Target, a universal stress protein from Cyanobacteriota: MIQKILTALDYDDTCQSVFEQALDLAQATQSELKLLNVLALERDSSMMFSPYTDMDWREYEDQYRRLQTDSLKLLEDFAEKAKAVKVSADFAQEVGMAGPVICKLGKVWKADLIVVGSHGRKGLSEMLLGSVSNYVVHHATCSVMVVHQPD

Starting design, a 67-residue minibinder: MIFAELLRALSRLDGPPIVRLSDDDFREVPADGGRRKFTVPDPTPSGRTLRLAFEAEDAASVRALLR

Co-folded model of the target and the binder:
């Protein structure tokens, strides 16, 4: 029985579609919903030993903090939308490698289904999975639904 | 089985599956911990899904659900 749906969301043009499909399934199955956003490490491309100037570093940090804040607000807004249609919803924002983090939370929370986006392989092939969705398909301990977005 | 329940939920949202999947559409994929995992392309008419992945005890039980 599907009772727990974990949905991974990024702050990009795919998140609305991924959320809507997960919400539809949660309503149809009377499941609770958990919305997860995973942020990359702030310093994945920048060691403190980087040749960045003070202005370049400050702009980079500002962009990262805006992404963090906007992504969290997105999760809050989606959770409120789910509650408005009587779906129990919670959210979490984590830092790390998205595939491993999604799979770990899915296992710890005992998700019955993980919903992820395809991460938009535009112009190449609609049948190819992104690195995150491919990782989740192979490593999740539960069922996975990869949402398709036509280009 | 979770996969059968997922198919029923998708059928309520998109209408009954129109596309019959062939044996070649099923693929067993590597999975952690010795569990058996399978993937299929989207069986729904809406095309909302790119891929479904699910765990099952064997391929025969999965094929029976899609007949």
């Amino acid at each position: 029985m599907i009772q727990k749906i974990l949905t991974a969301l990024d702050y990009d043009d795919t998140c609305q579609s991924v959320f809507e499909q997960a919400l539809d399934l949660a309503q149809a199955t009377q499941s609770e919903l958990k919305l997860l956003n995973v942020l990359a490490l702030e310093r994945d491309s920048s060691m403190m030993f980087s040749p960045y100037t003070d202005m370049d570093w400050r702009e980079y940090e500002d962009q990262y903090r805006r992404l963090q804040t906007d992504s969290l607000k997105l999760l809050e807004d989606f959770a409120e939308k789910a509650k408005a249609v009587k779906v129990s919803a919670d959210f979490a924002q984590e830092v790390g490698m998205a595939g491993p983090v999604i799979c770990k939370l899915g296992k710890v929370w005992k998700a019955d289904l993980i919903v992820v986006g395809s991460h938009g392989r535009k112009g190449l092939s609609e049948m190819l999975l992104g690195s995150v969705s491919n990782y989740v398909v192979h490593h999740a301990t539960c069922s996975v639904m990869v949402v398709h977005q036509p280009d | 089985m979770i996969f059968a329940e997922l198919l029923r939920a998708l059928s309520r949202l998109d209408g009954p599956p129109i596309v019959r999947l062939s044996d070649d559409d099923f693929r067993e994929v590597p999975a952690d911990g010795g569990r058996r995992k399978f993937t299929v392309p989207d069986p729904t008419p809406s095309g909302r899904t790119l891929r479904l992945a699910f765990e099952a005890e064997d391929a025969a039980s999965v094929r029976a659900l899609l007949r």

The site centers on the target strand from Ser143 to His148, which pairs with the binder's second strand. On one side, the binder's first helix covers target Met1, Ile2, Leu113 and the helix bearing Asp24, Leu25 and Ala28. On the other, its first strand and a loop meet target Val137 to Ala140. All structures and outcomes here are computed predictions for the interface, not measurements. Each mutant is compared with the reference, the best design up to that point.

## Mutant 1

Changing binder Arg48 to Ser is predicted to destabilize the complex. This loop arginine forms a salt bridge with target Asp24 and packs against Gln21. Serine lacks both the charge and the reach, which may explain why the mutant cannot be placed reliably.

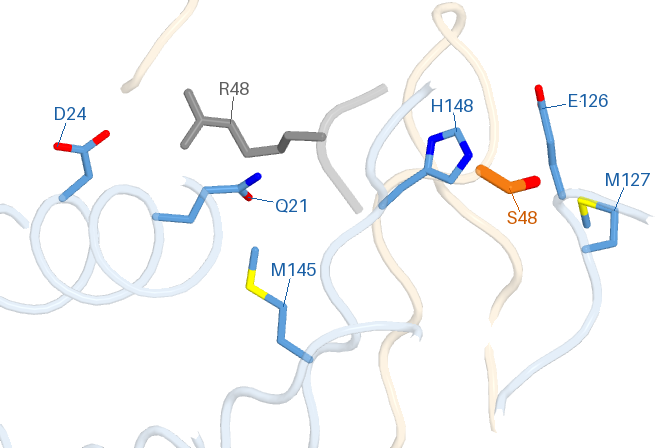
Arg48 to Ser overlaid on the reference pose near target Gln21, Asp24 and His148, with the old side chain gray, the new one orange and target residues blue. Dashes in these pictures mark polar contacts in a single prediction; the discussion ignores those that don't recur across predictions.

## Mutant 2

With Ala53 changed to Glu, the modelled interaction gets much weaker. Binder Ala53 pairs its backbone with target Val144 and rests against Val137. No dependable pose emerges, probably because this hydrophobic spot suits neither the bulk nor the charge of glutamate.

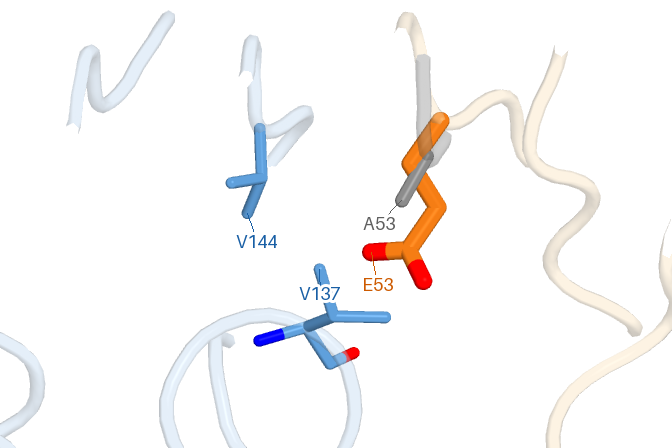
Ala53 to Glu beside target Val137 and Val144.

## Mutant 3

Leu13 to Tyr gives a poorer predicted binder. The leucine, on the binder's first helix, lies against target Asp24, Leu25 and Ala28. The mutant's placement is uncertain, and a rigid aromatic ring may fit badly between the helices.

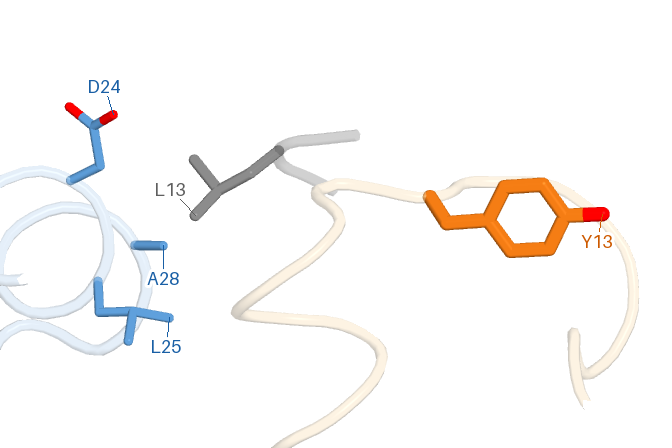
Leu13 to Tyr superposed on the reference pose, with target Asp24, Leu25 and Ala28.

## Mutant 4

Combining Leu6 to Tyr with Leu13 to Val is expected to reduce affinity. Binder Leu6 sits among target Ile2, Leu25 and Leu113, where tyrosine may be too large, while valine may fall short of the surface Leu13 covers. The pose is unresolved, and either change could be responsible.

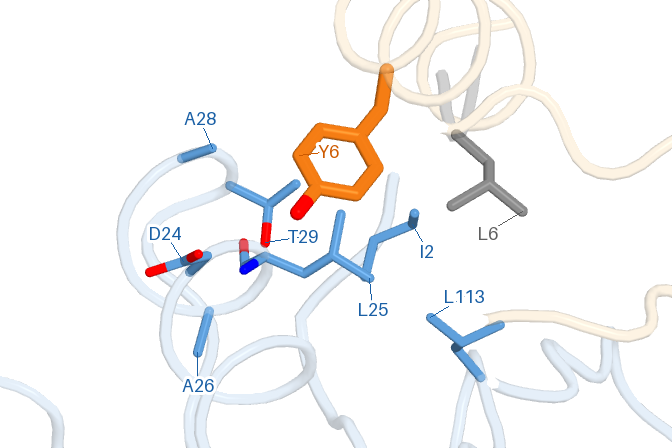
Leu6 to Tyr overlaid on the reference pose near target Ile2, Leu25 and Leu113.

## Mutant 5

Ala9 to Phe and Leu50 to Glu together are predicted to destabilize the complex severely. Binder Ala9 only grazes target Leu25, Ala28 and Thr29, while Leu50 packs against Leu129, Val146 and His148. Crowding between the helices or a charge in the hydrophobic strand contact could account for the lack of a clear binding mode.

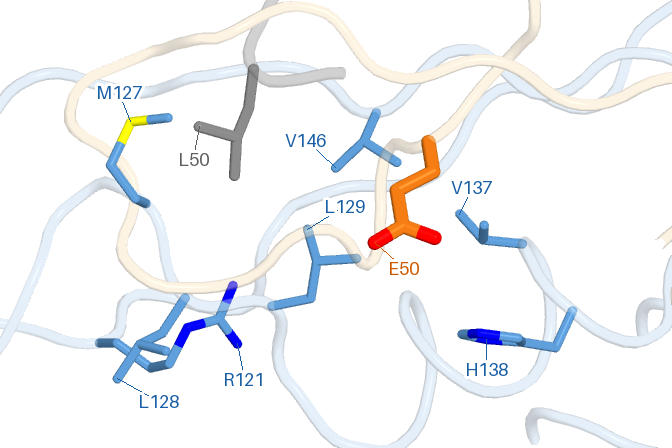
Leu50 to Glu placed on the reference pose, near target Leu129 and Val146.

## Mutant 6

The mutant carrying Lys37 to Trp and Leu50 to Asn is a poorer predicted binder. Lys37, on the binder's first strand, hydrogen-bonds to the backbone of target Val137 and Ala140. Tryptophan removes its flexible amine, and asparagine makes position 50 polar. Both may matter, and the pose remains in doubt.

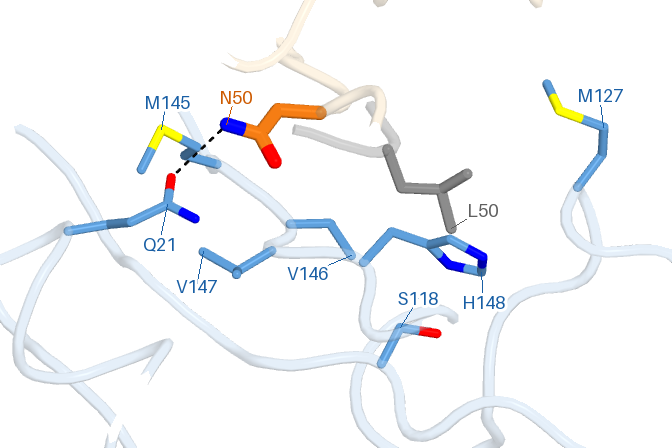
Leu50 to Asn beside target Met145, Val146 and Val147.

## Mutant 7

Arg51 to Thr is expected to enhance affinity, and this mutant becomes the reference. Threonine keeps the backbone pairing with target Val146 and adds a hydrogen bond and packing with His148. Its β-branched shape also suits a strand, which may help. Nearby, the backbone bond to His148 passes from binder Arg48 to Thr49, and Leu50 loses touch with target Leu129.

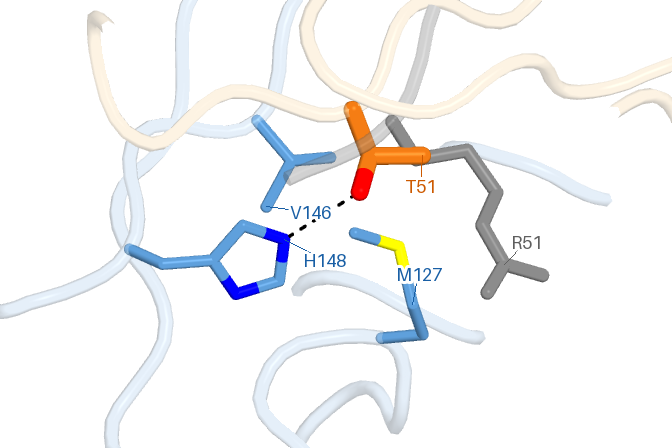
Arg51 to Thr with target Val146 and His148.

## Mutant 8

The modelled interaction gets weaker with Glu5 to Lys and Leu6 to Glu. Binder Glu5 accepts backbone hydrogen bonds from target Met1 and Ile2, whereas lysine makes no lasting contact. Glu6 touches target Thr29 instead of Leu25 and Leu113. The binder shifts, pulling Leu13 off target Asp24 and Ala28, which suggests that one or both original residues seat the helix.

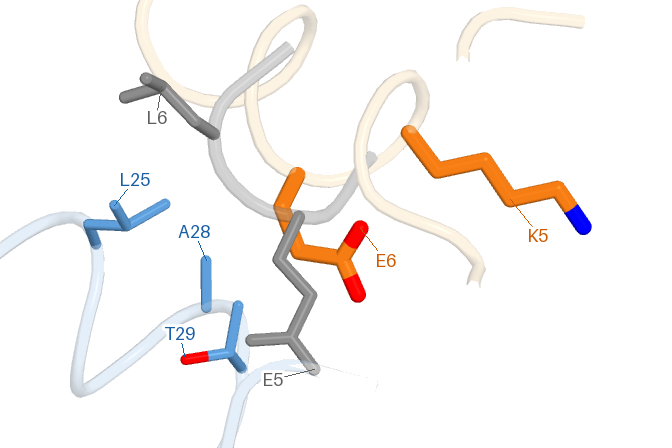
Leu6 to Glu and Glu5 to Lys near target Leu25, Ala28 and Thr29, with the old binder overlaid on the new pose.

## Mutant 9

Arg12 to Asp with Thr51 to His makes a far poorer predicted binder. Binder Arg12 donates a hydrogen bond to the backbone of target Ala28, which aspartate cannot do, and histidine replaces the compact hydroxyl side chain facing target His148. No trustworthy pose results, and the two effects cannot be separated.

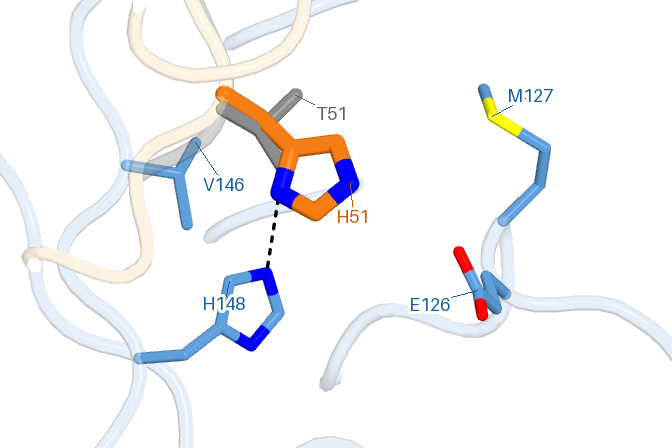
Thr51 to His near target Val146 and His148.

## Mutant 10

Pairing Leu10 to Val with Lys37 to Gln is expected to reduce affinity sharply. Valine may not reach target Leu25 as binder Leu10 does, and neutral glutamine may hold the carbonyls of target Val137 and Ala140 less well than lysine. The binder's position is too uncertain to confirm either idea.

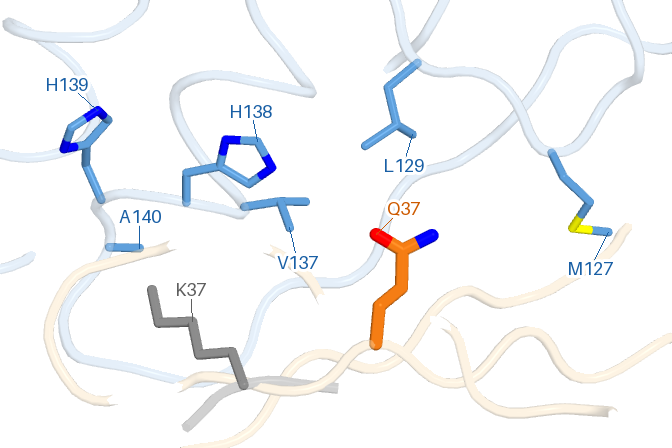
Lys37 to Gln superposed on the reference pose, with target Val137 and Ala140.

## Mutant 11

On its own, Lys37 to Phe is predicted to destabilize the complex. The ring packs against target Cys142 but cannot hydrogen-bond to the backbone of Val137 and Ala140. Binder Asp32 and Arg35 gain backbone bonds nearby, while Arg48 loses a bond to target Gln21. Position 37 appears to need a donor more than extra packing.

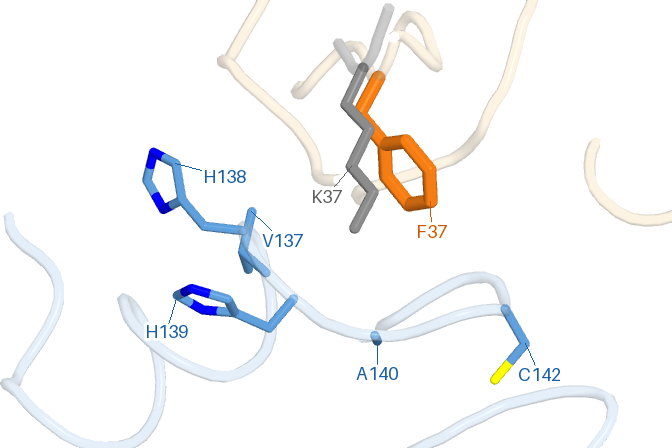
Lys37 to Phe among target Val137, Ala140 and Cys142.

## Mutant 12

Changing Asp32 to Pro weakens the modelled interaction. In this binder loop, proline still touches target His139 but gives up the hydrogen bond to it. A new bond from binder Arg35 to the backbone of target Ala140 apparently does not compensate.

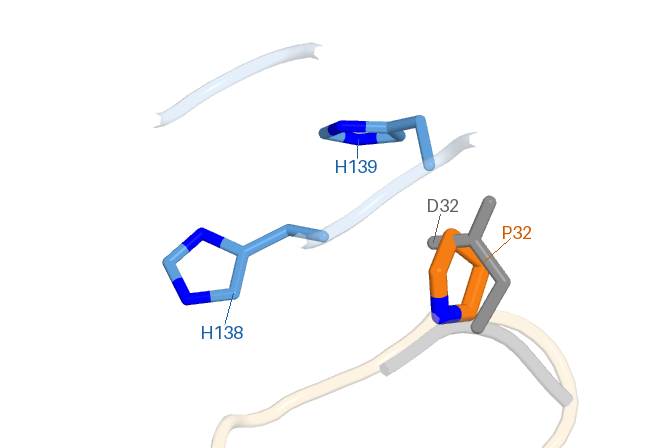
Asp32 to Pro beside target His138 and His139.

## Mutant 13

Ala9 to Asp plus Pro30 to Met yields a much poorer predicted binder, with no well-defined pose. Aspartate brings a charge close to target Leu25 and Ala28. Methionine replaces the proline lying against target His138 and may loosen the binder's loop. Either could be costly.

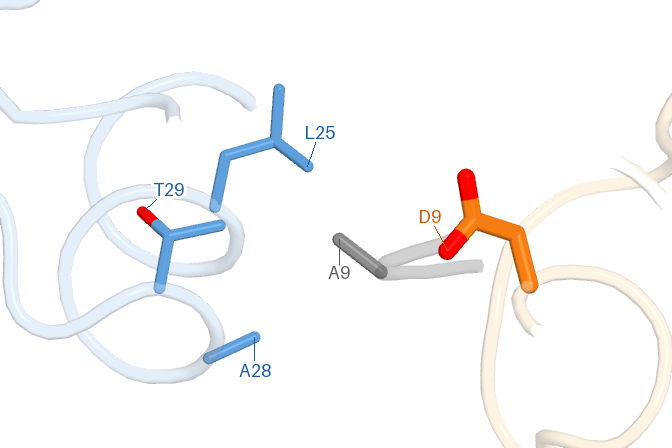
Ala9 to Asp overlaid on the reference pose, with target Leu25, Ala28 and Thr29.

## Mutant 14

With Asp32 to Asn and Pro41 to Val, the complex is predicted to be strongly destabilized. Asparagine removes the charge facing target His139, and binder Pro41 has no persistent target contact to lose. The mutant is not placed reliably, and the contacts do not explain so large an effect.

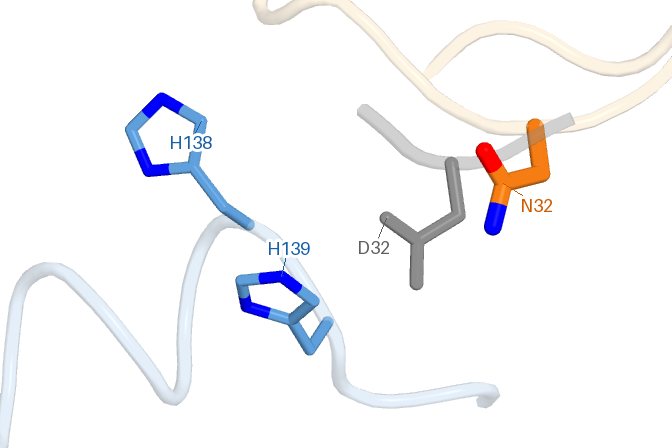
Asn in place of Asp32, next to target His138 and His139.

## Mutant 15

Thr49 to Arg gives a better predicted binder and is carried into the reference. This loop residue retains its backbone bond and packing with target His148. The longer side chain also lies along Gln149 and Pro150 and hydrogen-bonds to the Gln149 backbone, so the gain probably comes from extending the interface.

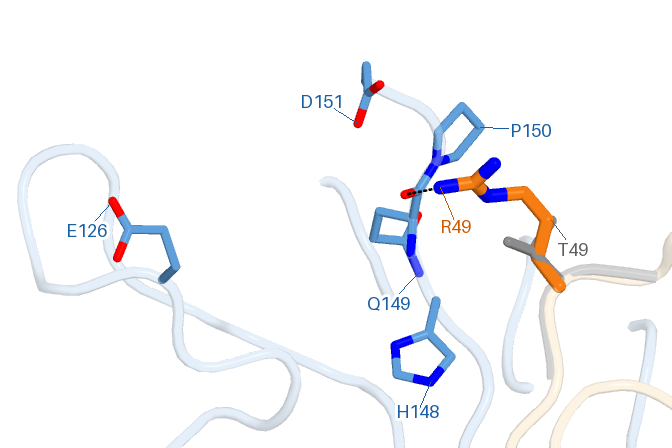
Thr49 to Arg alongside target His148, Gln149 and Pro150.

## Mutant 16

The modelled interaction gets stronger with Ile2 to Val and Lys37 to Arg, and both enter the reference. Binder Val2 keeps contact with target Ile2 and Asp112 but not Met1. Arg37 preserves the bonds to the target backbone at Val137 and Ala140 and adds Cys142, while binder Arg35 also bonds to Ala140. The broad guanidinium donor is a plausible source of the gain, although neither change is tested alone.

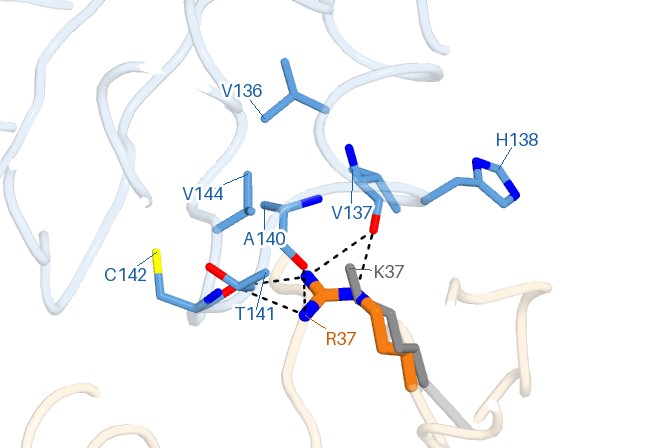
Lys37 to Arg with target Val137, Ala140 and Cys142.

## Mutant 17

Leu13 to Gly is expected to reduce affinity greatly. Packing against target Asp24 and Ala28 disappears, as do the backbone-mediated bonds from binder Arg12 to Ala28 and from Arg48 to Gln21. Glycine also favors helices poorly. Taken with the Tyr and Val mutants, this suggests that leucine's size and shape suit the position.

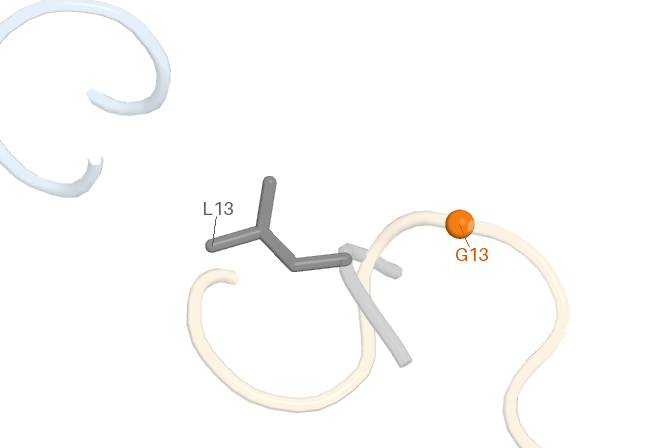
Leu13 to Gly, with the old binder overlaid on the new pose and no target residue near enough to show.

## Final design

Mutant 16 is the best overall, carrying Ile2 to Val, Lys37 to Arg, Thr49 to Arg and Arg51 to Thr. It is a far better predicted binder than the starting design, and its interface is modelled with confidence.

Final sequence: MVFAELLRALSRLDGPPIVRLSDDDFREVPADGGRRRFTVPDPTPSGRRLTLAFEAEDAASVRALLR

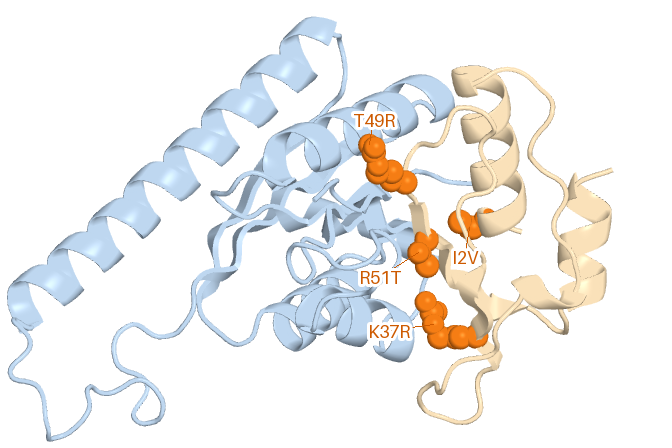
The final complex, with the target pale blue, the binder pale orange and side chains that differ from the start as orange spheres.

The predictions favor a binder strand paired with target Val144, Val146 and His148. That strand does best with hydrophobic Leu50, small Ala53 and a compact hydroxyl side chain at 51. Just before it, Arg48 meets target Asp24 and Arg49 reaches toward Pro150. On the binder helix, the favored residues are leucines at 6, 10 and 13 and a small residue at 9, with Glu5 and Arg12 bonding to the target backbone. Position 37 appears to need a long, positive donor for the carbonyls around target Ala140, and position 32 an aspartate for His139.

The predictions disfavor acidic residues at hydrophobic contacts, aromatic rings between the helices or at position 37, and shortening of Leu13 or Arg48. The preferences at binder positions 5, 6, 9, 10, 12 and 50 are less certain because they come only from paired changes.